The target was a bacterial acyl-CoA hydrolase, with the sequence: MQQELDSKTMQHHKLVLPEHMNHQGSLFGGYLLMWIDEVAYMTANLHFPGHRFVTIALDNVEFKHRIECGEIICFLALLEKQGNTSLTYRISVTGTREQSDKLLFETRVSFVSVDDKGKKVLLKI

The starting minibinder had the sequence: MTEEELKEFAEEFIEYLEKNDEGKKLAEKIKKSPYFMSLLYSAARVLEKFAKSFYEIEGASKNFEELFSALYVFMLYLYKRNQ

Predicted starting complex, target first:
């Protein structure tokens, strides 16, 4: 199972553009969280197809380095914990060019599998 | 933020959302869904720490408008994704 999950795990890249910056020239946190969840959500759906996932929590880990306009940043979501109805992914954000291979940010995203009424559903292997 | 401060922040954020029709729908979802309410709390904490990491603590902690805007962007994306 882990080998099959690894084969469906992909790196995702984003180009940081001026429109992603706030008026002070810092990366707008709303876009960062959106990208983090998107990567985690896509990875969860590839690992466990046929489920409806709802994001239920973000856990803060660490902000290690600034993210600047013009950078290409790389996201990787790794399955860290699998419960009966829940998943937790560890998302790492690394630099590529100027910050090559530096860990810029790391967090966790938790999902629950639900039916169309929002009730928890057991994960299928 | 303390738990009391976070509750006050969430009330103010919901008032912020209710200024337009799209925000009203998100506010209703947050009020009715314990998953969305729980996520609001955790996202707010992450966004606060993110702001402090990029700004002086004093400046980041006093900029509720930017924090509300960032939280709105993220929560609206999730609302639309779950439609």
């Amino acid at each position: 199972m882990q080998q099959e999950l690894d084969s469906k795990t992909m790196q995702h890249h984003k180009l940081v553009l001026p429109e992603h910056m706030n008026h002070q020239g810092s990366l707008f946190g709303g876009y960062l969280l959106m990208w983090i969840d998107e990567v985690a959500y896509m990875t969860a759906n590839l690992h466990f197809p046929g489920h409806r996932f709802v994001t239920i929590a973000l856990d803060n880990v660490e902000f290690k380095h600034r993210i600047e306009c013009g950078e290409i940043i790389c996201f990787l979501a790794l399955l860290e914990k699998q419960g009966n109805t829940s998943l937790t992914y560890r998302i790492s954000v690394t630099g590529t060019r100027e910050q090559s291979d530096k860990l810029l940010f790391e967090t966790r995203v938790s999902f629950v599998s639900v039916d169309d009424k929002g009730k928890k559903v057991l994960l299928k292997i | 933020m303390t738990e009391e401060e976070l509750k006050e922040f969430a009330e103010e954020f919901i008032e912020y959302l209710e200024k337009n029709d799209e925000g009203k729908k998100l506010a209703e979802k947050i009020k009715k869904s314990p998953y969305f309410m729980s996520l609001l709390y955790s996202a707010a904490r992450v966004l606060e720490k993110f702001a402090k990491s990029f700004y002086e603590i004093e400046g980041a902690s006093k900029n509720f408008e930017e924090l509300f805007s960032a939280l709105y962007v993220f929560m609206l994306y999730l609302y639309k994704r779950n439609q």

All structures were predicted, and every effect on binding was computed from them rather than measured.

## Candidate A70S

Binder Ala70, in helix 4, rested against target Phe28. Replacing it with serine was predicted to cost binding, so the starting design remained the template, the best design so far. Ser70 hydrogen-bonded to the backbone of target Gly29 and Gly30, but binder positions 69, 70 and 73 all lost Phe28. The new bonds apparently did not repay that packing.

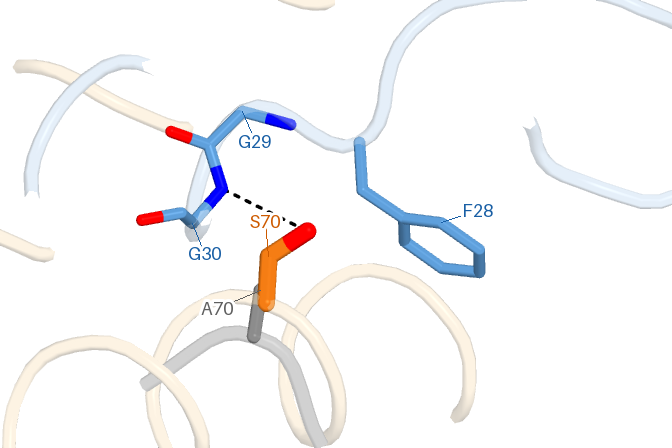
A70S is shown with the old side chain in gray, the new in orange, and target Phe28, Gly29 and Gly30 in blue. Only one of the repeated predictions is pictured each time, with dashes for its possible hydrogen bonds; some don't hold up in repeat predictions, and the text doesn't count them.

## Candidate L47V+F74N

Binder Leu47, in helix 3, contacted target Gly29 and Leu33, while binder Phe74 lay against target Leu33, Met34, Asp37 and Leu58. For predicted binding, the pair of swaps was highly detrimental. No reliable complex emerged. Both swaps removed nonpolar surface near Leu33, a plausible cause, although their effects could not be separated.

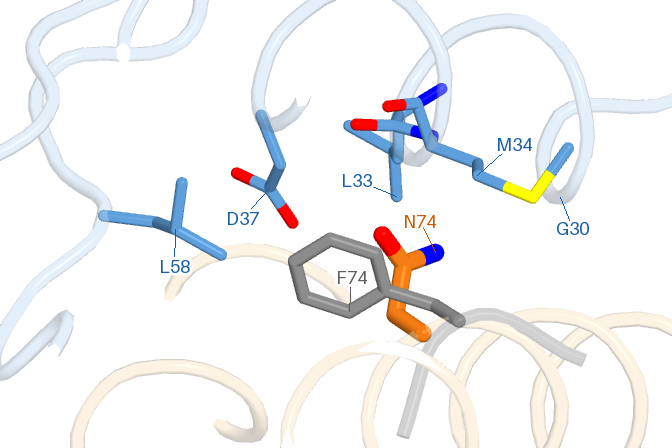
F74N is shown with target Leu33, Met34, Asp37 and Leu58.

## Candidate S42F

Binder Ser42 touched target Leu58 and hydrogen-bonded to its backbone. With phenylalanine there, computed affinity was lower than the template's. The ring met target Ala57 and Leu58 but could not supply the hydrogen bond, and binder Tyr35, Leu39 and Val46 each lost some packing. The site seemed better suited to a small polar residue.

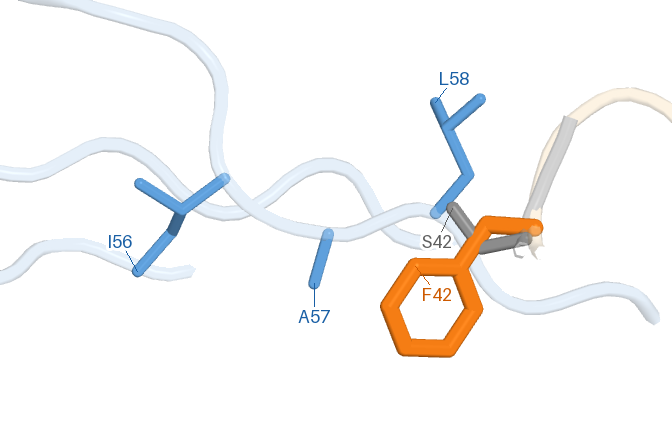
S42F is shown with target Ile56, Ala57 and Leu58.

## Candidate L78Y+R81D

Binder Leu78 only grazed target Asp37 and Thr55. Binder Arg81 formed a salt bridge with target Asp37, leaned on Tyr41, and hydrogen-bonded to Thr55 and the Phe53 backbone. In the model, the two swaps left the binder far worse at binding. Tyr78 bonded to the Thr55 backbone, but Asp81 lost the arginine's contacts and sat near target Glu38, where like charges probably repelled.

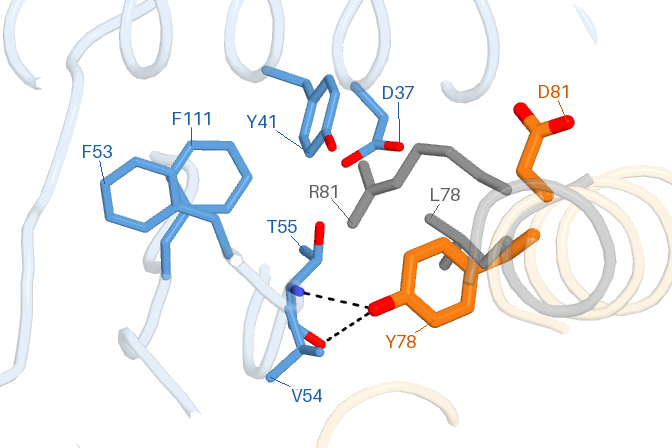
L78Y+R81D is shown with target Asp37, Tyr41, Phe53 and Thr55.

## Candidate Y35P+F74R

Binder Tyr35 covered target Val54, Ile56 and Val112, and binder Phe74 occupied the patch around target Leu33 and Met34. The expected effect of swapping both was much weaker binding. The binder could not be placed with confidence. Proline may have disturbed helix 3, and arginine would have brought charge into a largely nonpolar site.

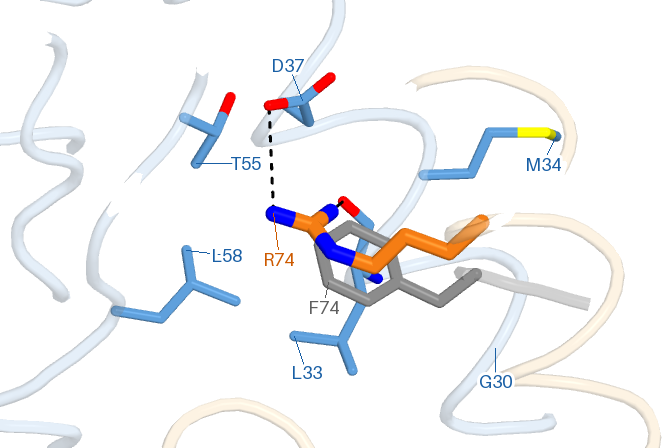
F74R is shown with target Leu33, Met34, Asp37 and Leu58.

## Candidate Y77A+R81H

Binder Tyr77 lay along target Met34, Asp37 and Glu38, hydrogen-bonding to Asp37 and the Glu38 backbone, a turn away from the salt-bridging binder Arg81. Taking on both swaps brought a large predicted loss of binding. Ala77 retained only Met34, and His81 engaged only target Tyr41. Neither reached Asp37, which suggested that this carboxylate needed its polar partners.

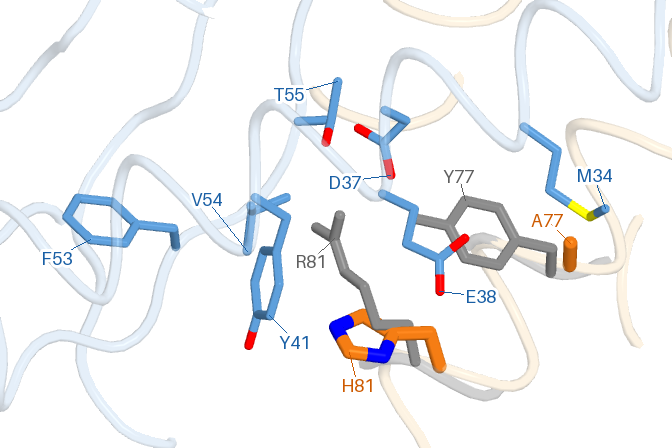
Y77A+R81H is shown with target Met34, Asp37, Glu38 and Tyr41.

## Candidate L47A+R81K

Binder Leu47 sat on target Gly29 and Leu33, and binder Arg81 linked target Asp37, Tyr41, Phe53 and Thr55. As far as modelled binding went, this combination was strongly detrimental. Ala47 made no stable contact, while Lys81 kept the salt bridge and the Thr55 bond but lost Tyr41 and Phe53. Either deficit could have contributed.

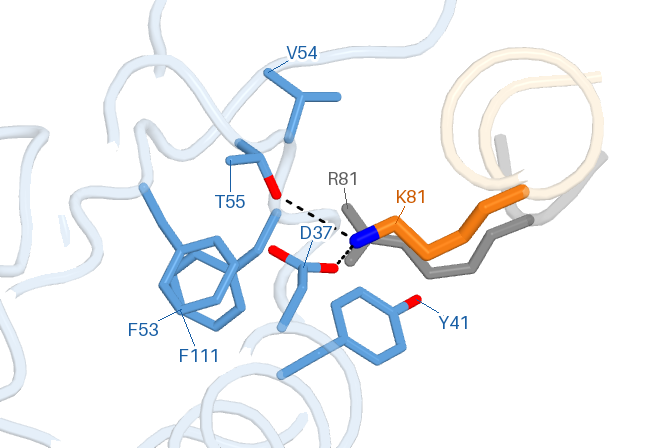
R81K is shown with target Asp37, Tyr41, Phe53 and Thr55.

## Candidate L47I

This swap exchanged binder Leu47, the partner of target Gly29 and Leu33, for its isomer. Predicted affinity fell below that of the template. Ile47 held Leu33 but no longer reached Gly29. Because size and hydrophobicity were nearly unchanged, the position of the side-chain branch probably mattered.

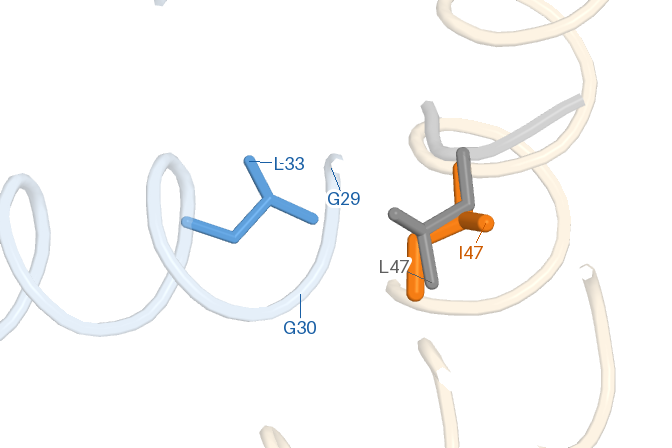
L47I is shown with target Gly29, Gly30 and Leu33.

## Candidate R81E

Glutamate replaced binder Arg81, which had paired with target Asp37 and also engaged Tyr41, Phe53 and Thr55. The modelled binder appeared much worse at binding. Glu81 found no lasting partner, and binder Tyr77 lost its bond to the target Glu38 backbone. This single swap implied that an acid was poorly tolerated beside the target's own carboxylates.

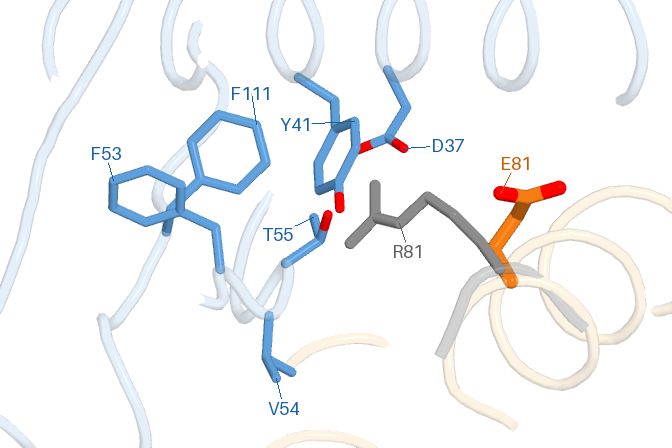
R81E is shown with target Asp37, Tyr41, Phe53 and Thr55.

## Candidate L47D+F54Y

Binder Leu47 faced target Gly29 and Leu33, while binder Phe54 rested on target Arg66 and bonded to it through its own backbone. With both swaps, binding was expected to become far weaker. The prediction gave no trustworthy arrangement. Burying aspartate against Leu33 was a likely liability, and the effect of the tyrosine remained unknown.

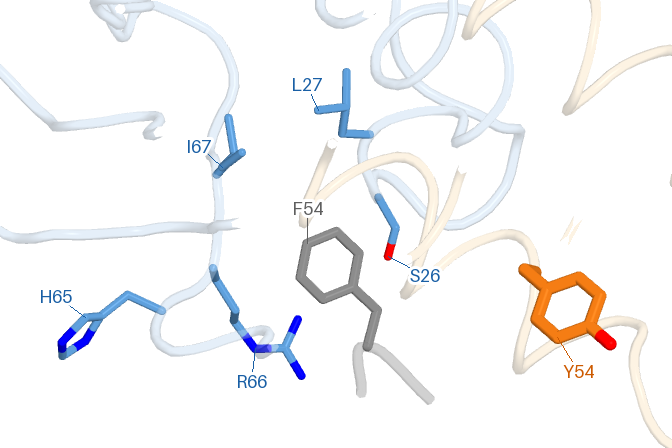
F54Y, laid onto the earlier design's pose, is shown with target Ser26, Leu27 and Arg66.

## Candidate S42L

Binder Ser42, which bonded to the backbone of target Leu58, was changed to leucine. The predicted result was a large loss of binding. Leu42 touched only target Ala57, and binder Tyr35 and Leu39 lost part of their hold on the target's strands. As with phenylalanine, extra bulk without a hydroxyl seemed to unseat this stretch of helix 3.

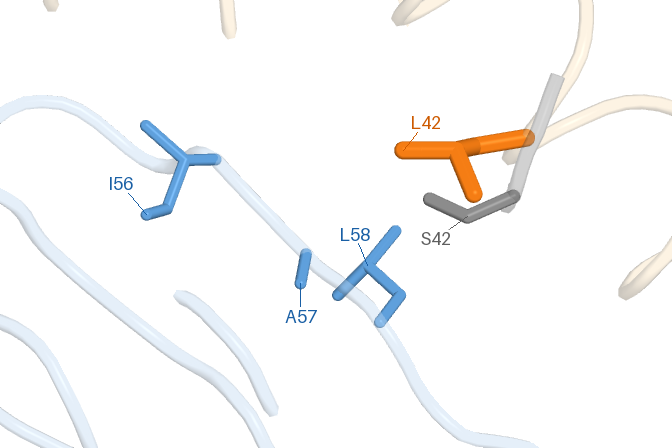
S42L is shown with target Ile56, Ala57 and Leu58.

## Candidate L39W+K49R

Binder Leu39 lay across target Thr55, Ile56 and Ala57, and binder Lys49 against target Asn60 and Phe63. For computed binding, these swaps were severely detrimental. Trp39 and Arg49 bonded to the backbones of target Thr55 and Val61, respectively, but binder Ser42, Phe54 and Tyr55 lost their hydrogen bonds to the target. The larger residues may have displaced the helix.

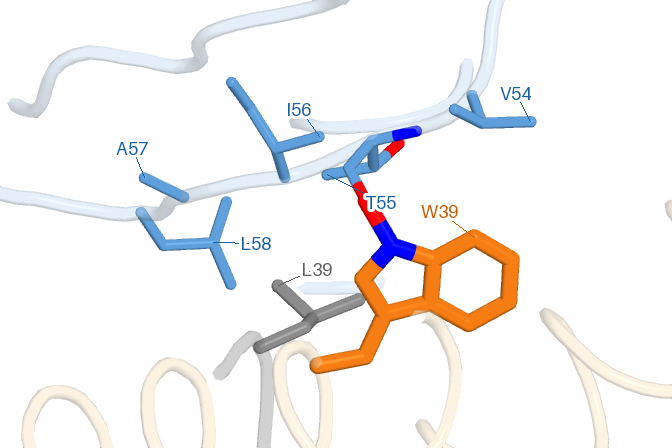
L39W is shown with target Val54, Thr55, Ile56 and Ala57.

## Candidate L47K+F74A

Binder Leu47 and Phe74 both pressed on target Leu33, from different helices. With lysine and alanine in their places, predicted affinity was far below the template's. No dependable binding mode was found. Introducing a charge while removing a ring probably dismantled the nonpolar centre of the interface.

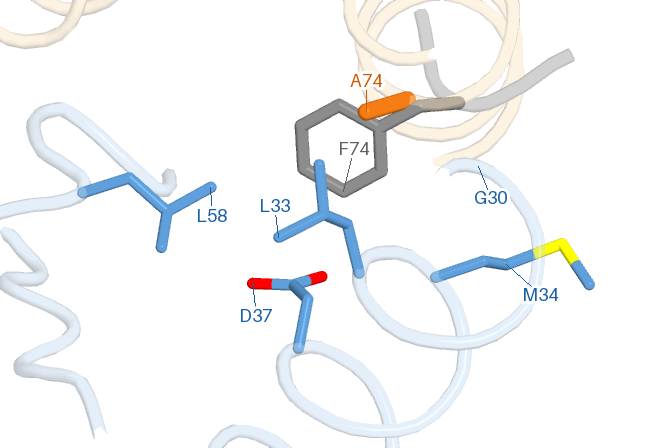
F74A is shown with target Leu33, Met34, Asp37 and Leu58.

## Candidate L47V

Here valine replaced binder Leu47, opposite target Gly29 and Leu33, with no accompanying swap. In the model, this left the binder much worse at binding. Val47 scarcely reached Leu33, and binder Tyr35 and Leu39 also lost contacts. Shortening this side chain was thus damaging by itself, perhaps because leucine's reach helped to seat the helix.

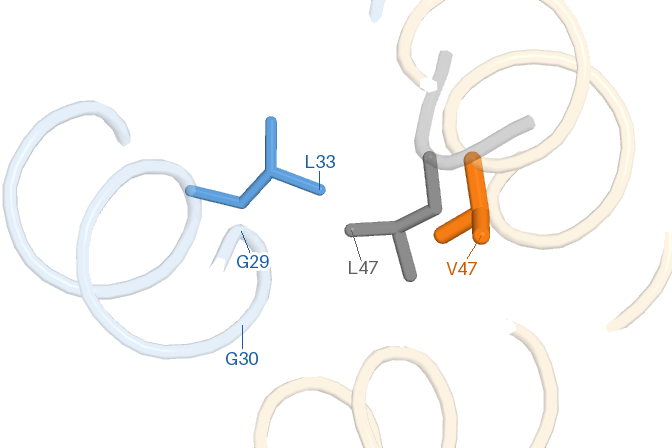
L47V is shown with target Gly29, Gly30 and Leu33.

## Candidate S53F+F54L

Binder Ser53 touched only target Phe63, and binder Phe54 engaged target Arg66. The expected effect of the two swaps was stronger binding, and this candidate became the template. Binder Phe53 spread across target Phe63, Lys64, His65 and Arg66, whereas Leu54 merely brushed target Ser26 and Leu27. Binder Ile57 and Glu58 gained contact with Arg66, the latter forming a salt bridge, although binder Tyr55 lost target Asn22 and Ser26. Broader coverage of the loop around Arg66 probably explained the gain, but neither swap was tested alone.

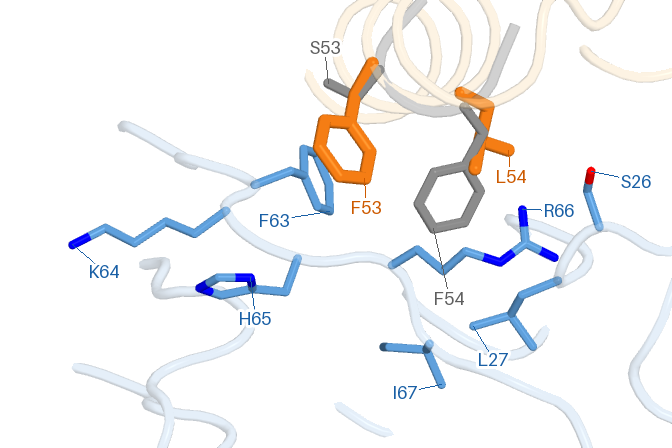
S53F+F54L is shown with target Ser26, Leu27 and Phe63 through Ile67.

## Candidate L47A+S69V

In the new template, binder Leu47 still met target Gly29 and Leu33, and binder Ser69 met target Phe28. Adopting both swaps was predicted to reduce binding, and they were not kept. Val69 preserved the Phe28 contact, but Ala47 hardly reached Leu33. The shortened residue 47 was the likelier cause, given the earlier single swaps there.

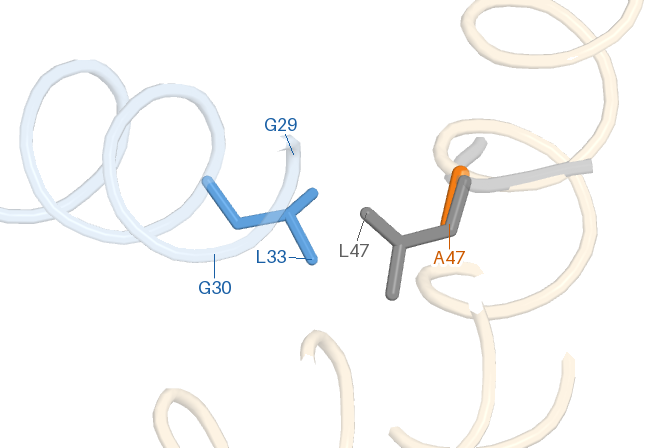
L47A is shown with target Gly29, Gly30 and Leu33.

## Candidate V73F

Binder Val73 lay against target Phe28 and Gly30. As far as predicted binding went, phenylalanine was beneficial, and it was carried into the template. Phe73 kept both contacts and extended to target Tyr31 and Met34. The ring apparently covered nonpolar surface beyond valine's reach, outweighing a lost bond between binder Lys49 and the target Val61 backbone.

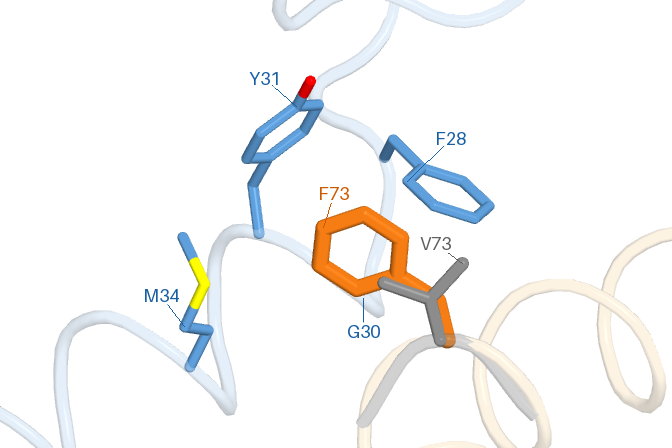
V73F is shown with target Phe28, Gly30, Tyr31 and Met34.

## Candidate F53R

Binder Phe53, which spanned target Phe63 through Arg66, was changed to arginine. Computed affinity was lower than the template's, so phenylalanine stayed. Arg53 retained only Phe63, and binder Ile57 lost Arg66. This supported a role for the ring, since a flexible, positive side chain would be a poor match for a loop bearing Lys64 and Arg66.

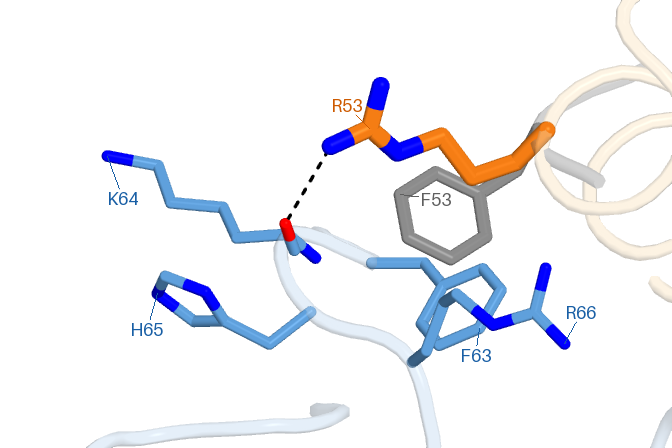
F53R is shown with target Phe63, Lys64, His65 and Arg66.

## Candidate F50Y

Binder Phe50 nestled among target Leu27, Gly29, Leu32 and Phe63. In the model, tyrosine left the binder about as good at binding as before, and the template was unchanged. Tyr50 kept those contacts and bonded to the Leu27 backbone, while binder Ser61 and Ser69 lost target Gln24 and Phe28, respectively. Gain and loss may have cancelled.

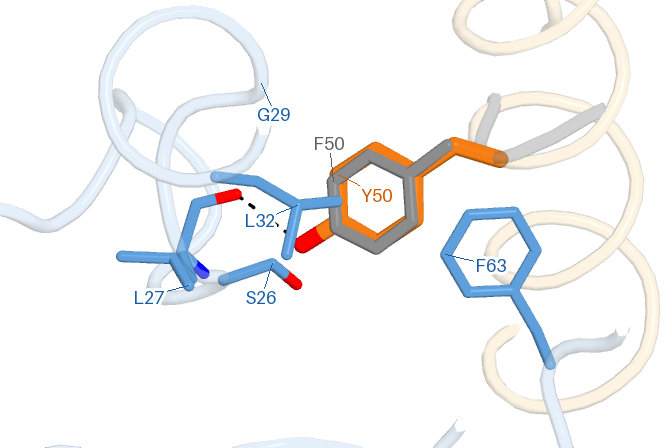
F50Y is shown with target Leu27, Gly29, Leu32 and Phe63.

The best design overall was S53F+F54L+V73F, which had a confidently modelled interface and was predicted to bind better than the start. Its sequence was: MTEEELKEFAEEFIEYLEKNDEGKKLAEKIKKSPYFMSLLYSAARVLEKFAKFLYEIEGASKNFEELFSALYFFMLYLYKRNQ

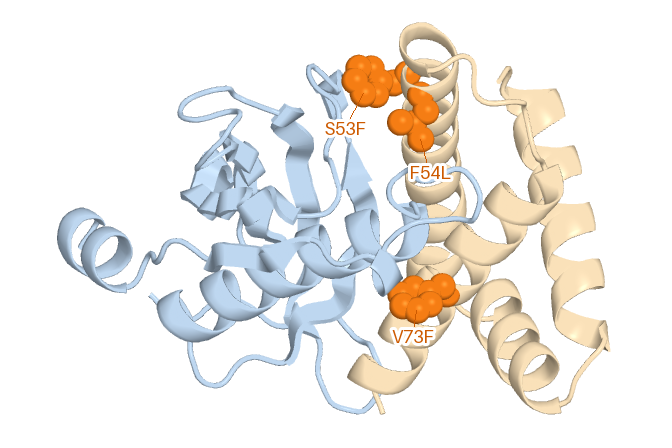
The final complex is shown with the target in pale blue, the binder in pale orange, and the side chains of S53F+F54L+V73F as orange spheres.

Taken together, the predictions favored a closely fitted nonpolar centre built from helices 3 and 4. Leucine at binder position 47 reached both target Gly29 and Leu33, and even isoleucine or valine fell short. Binder Phe74 shared that surface, and every candidate lacking it fared badly, though it was never changed alone. Binder position 50 accepted phenylalanine or tyrosine. Phenylalanine was favored at binder position 73, over target Tyr31 and Met34, and at binder position 53, where it accompanied Leu54 and covered target Phe63 through Arg66.

The predictions also favored specific polar partners: binder Arg81, probably aided by Tyr77, at target Asp37, and a small, hydrogen-bonding Ser42 at the target Leu58 backbone. Binder Tyr35 and Leu39 covered the target's strands, although their individual contributions were not isolated. The changes to avoid, on this evidence, were an acid at binder position 81, bulk at 42, serine in place of alanine at 70, a shorter residue at 47, and probably charged or polar residues at 47 and 74. A new hydrogen bond was generally not predicted to help when existing contacts were lost along with it.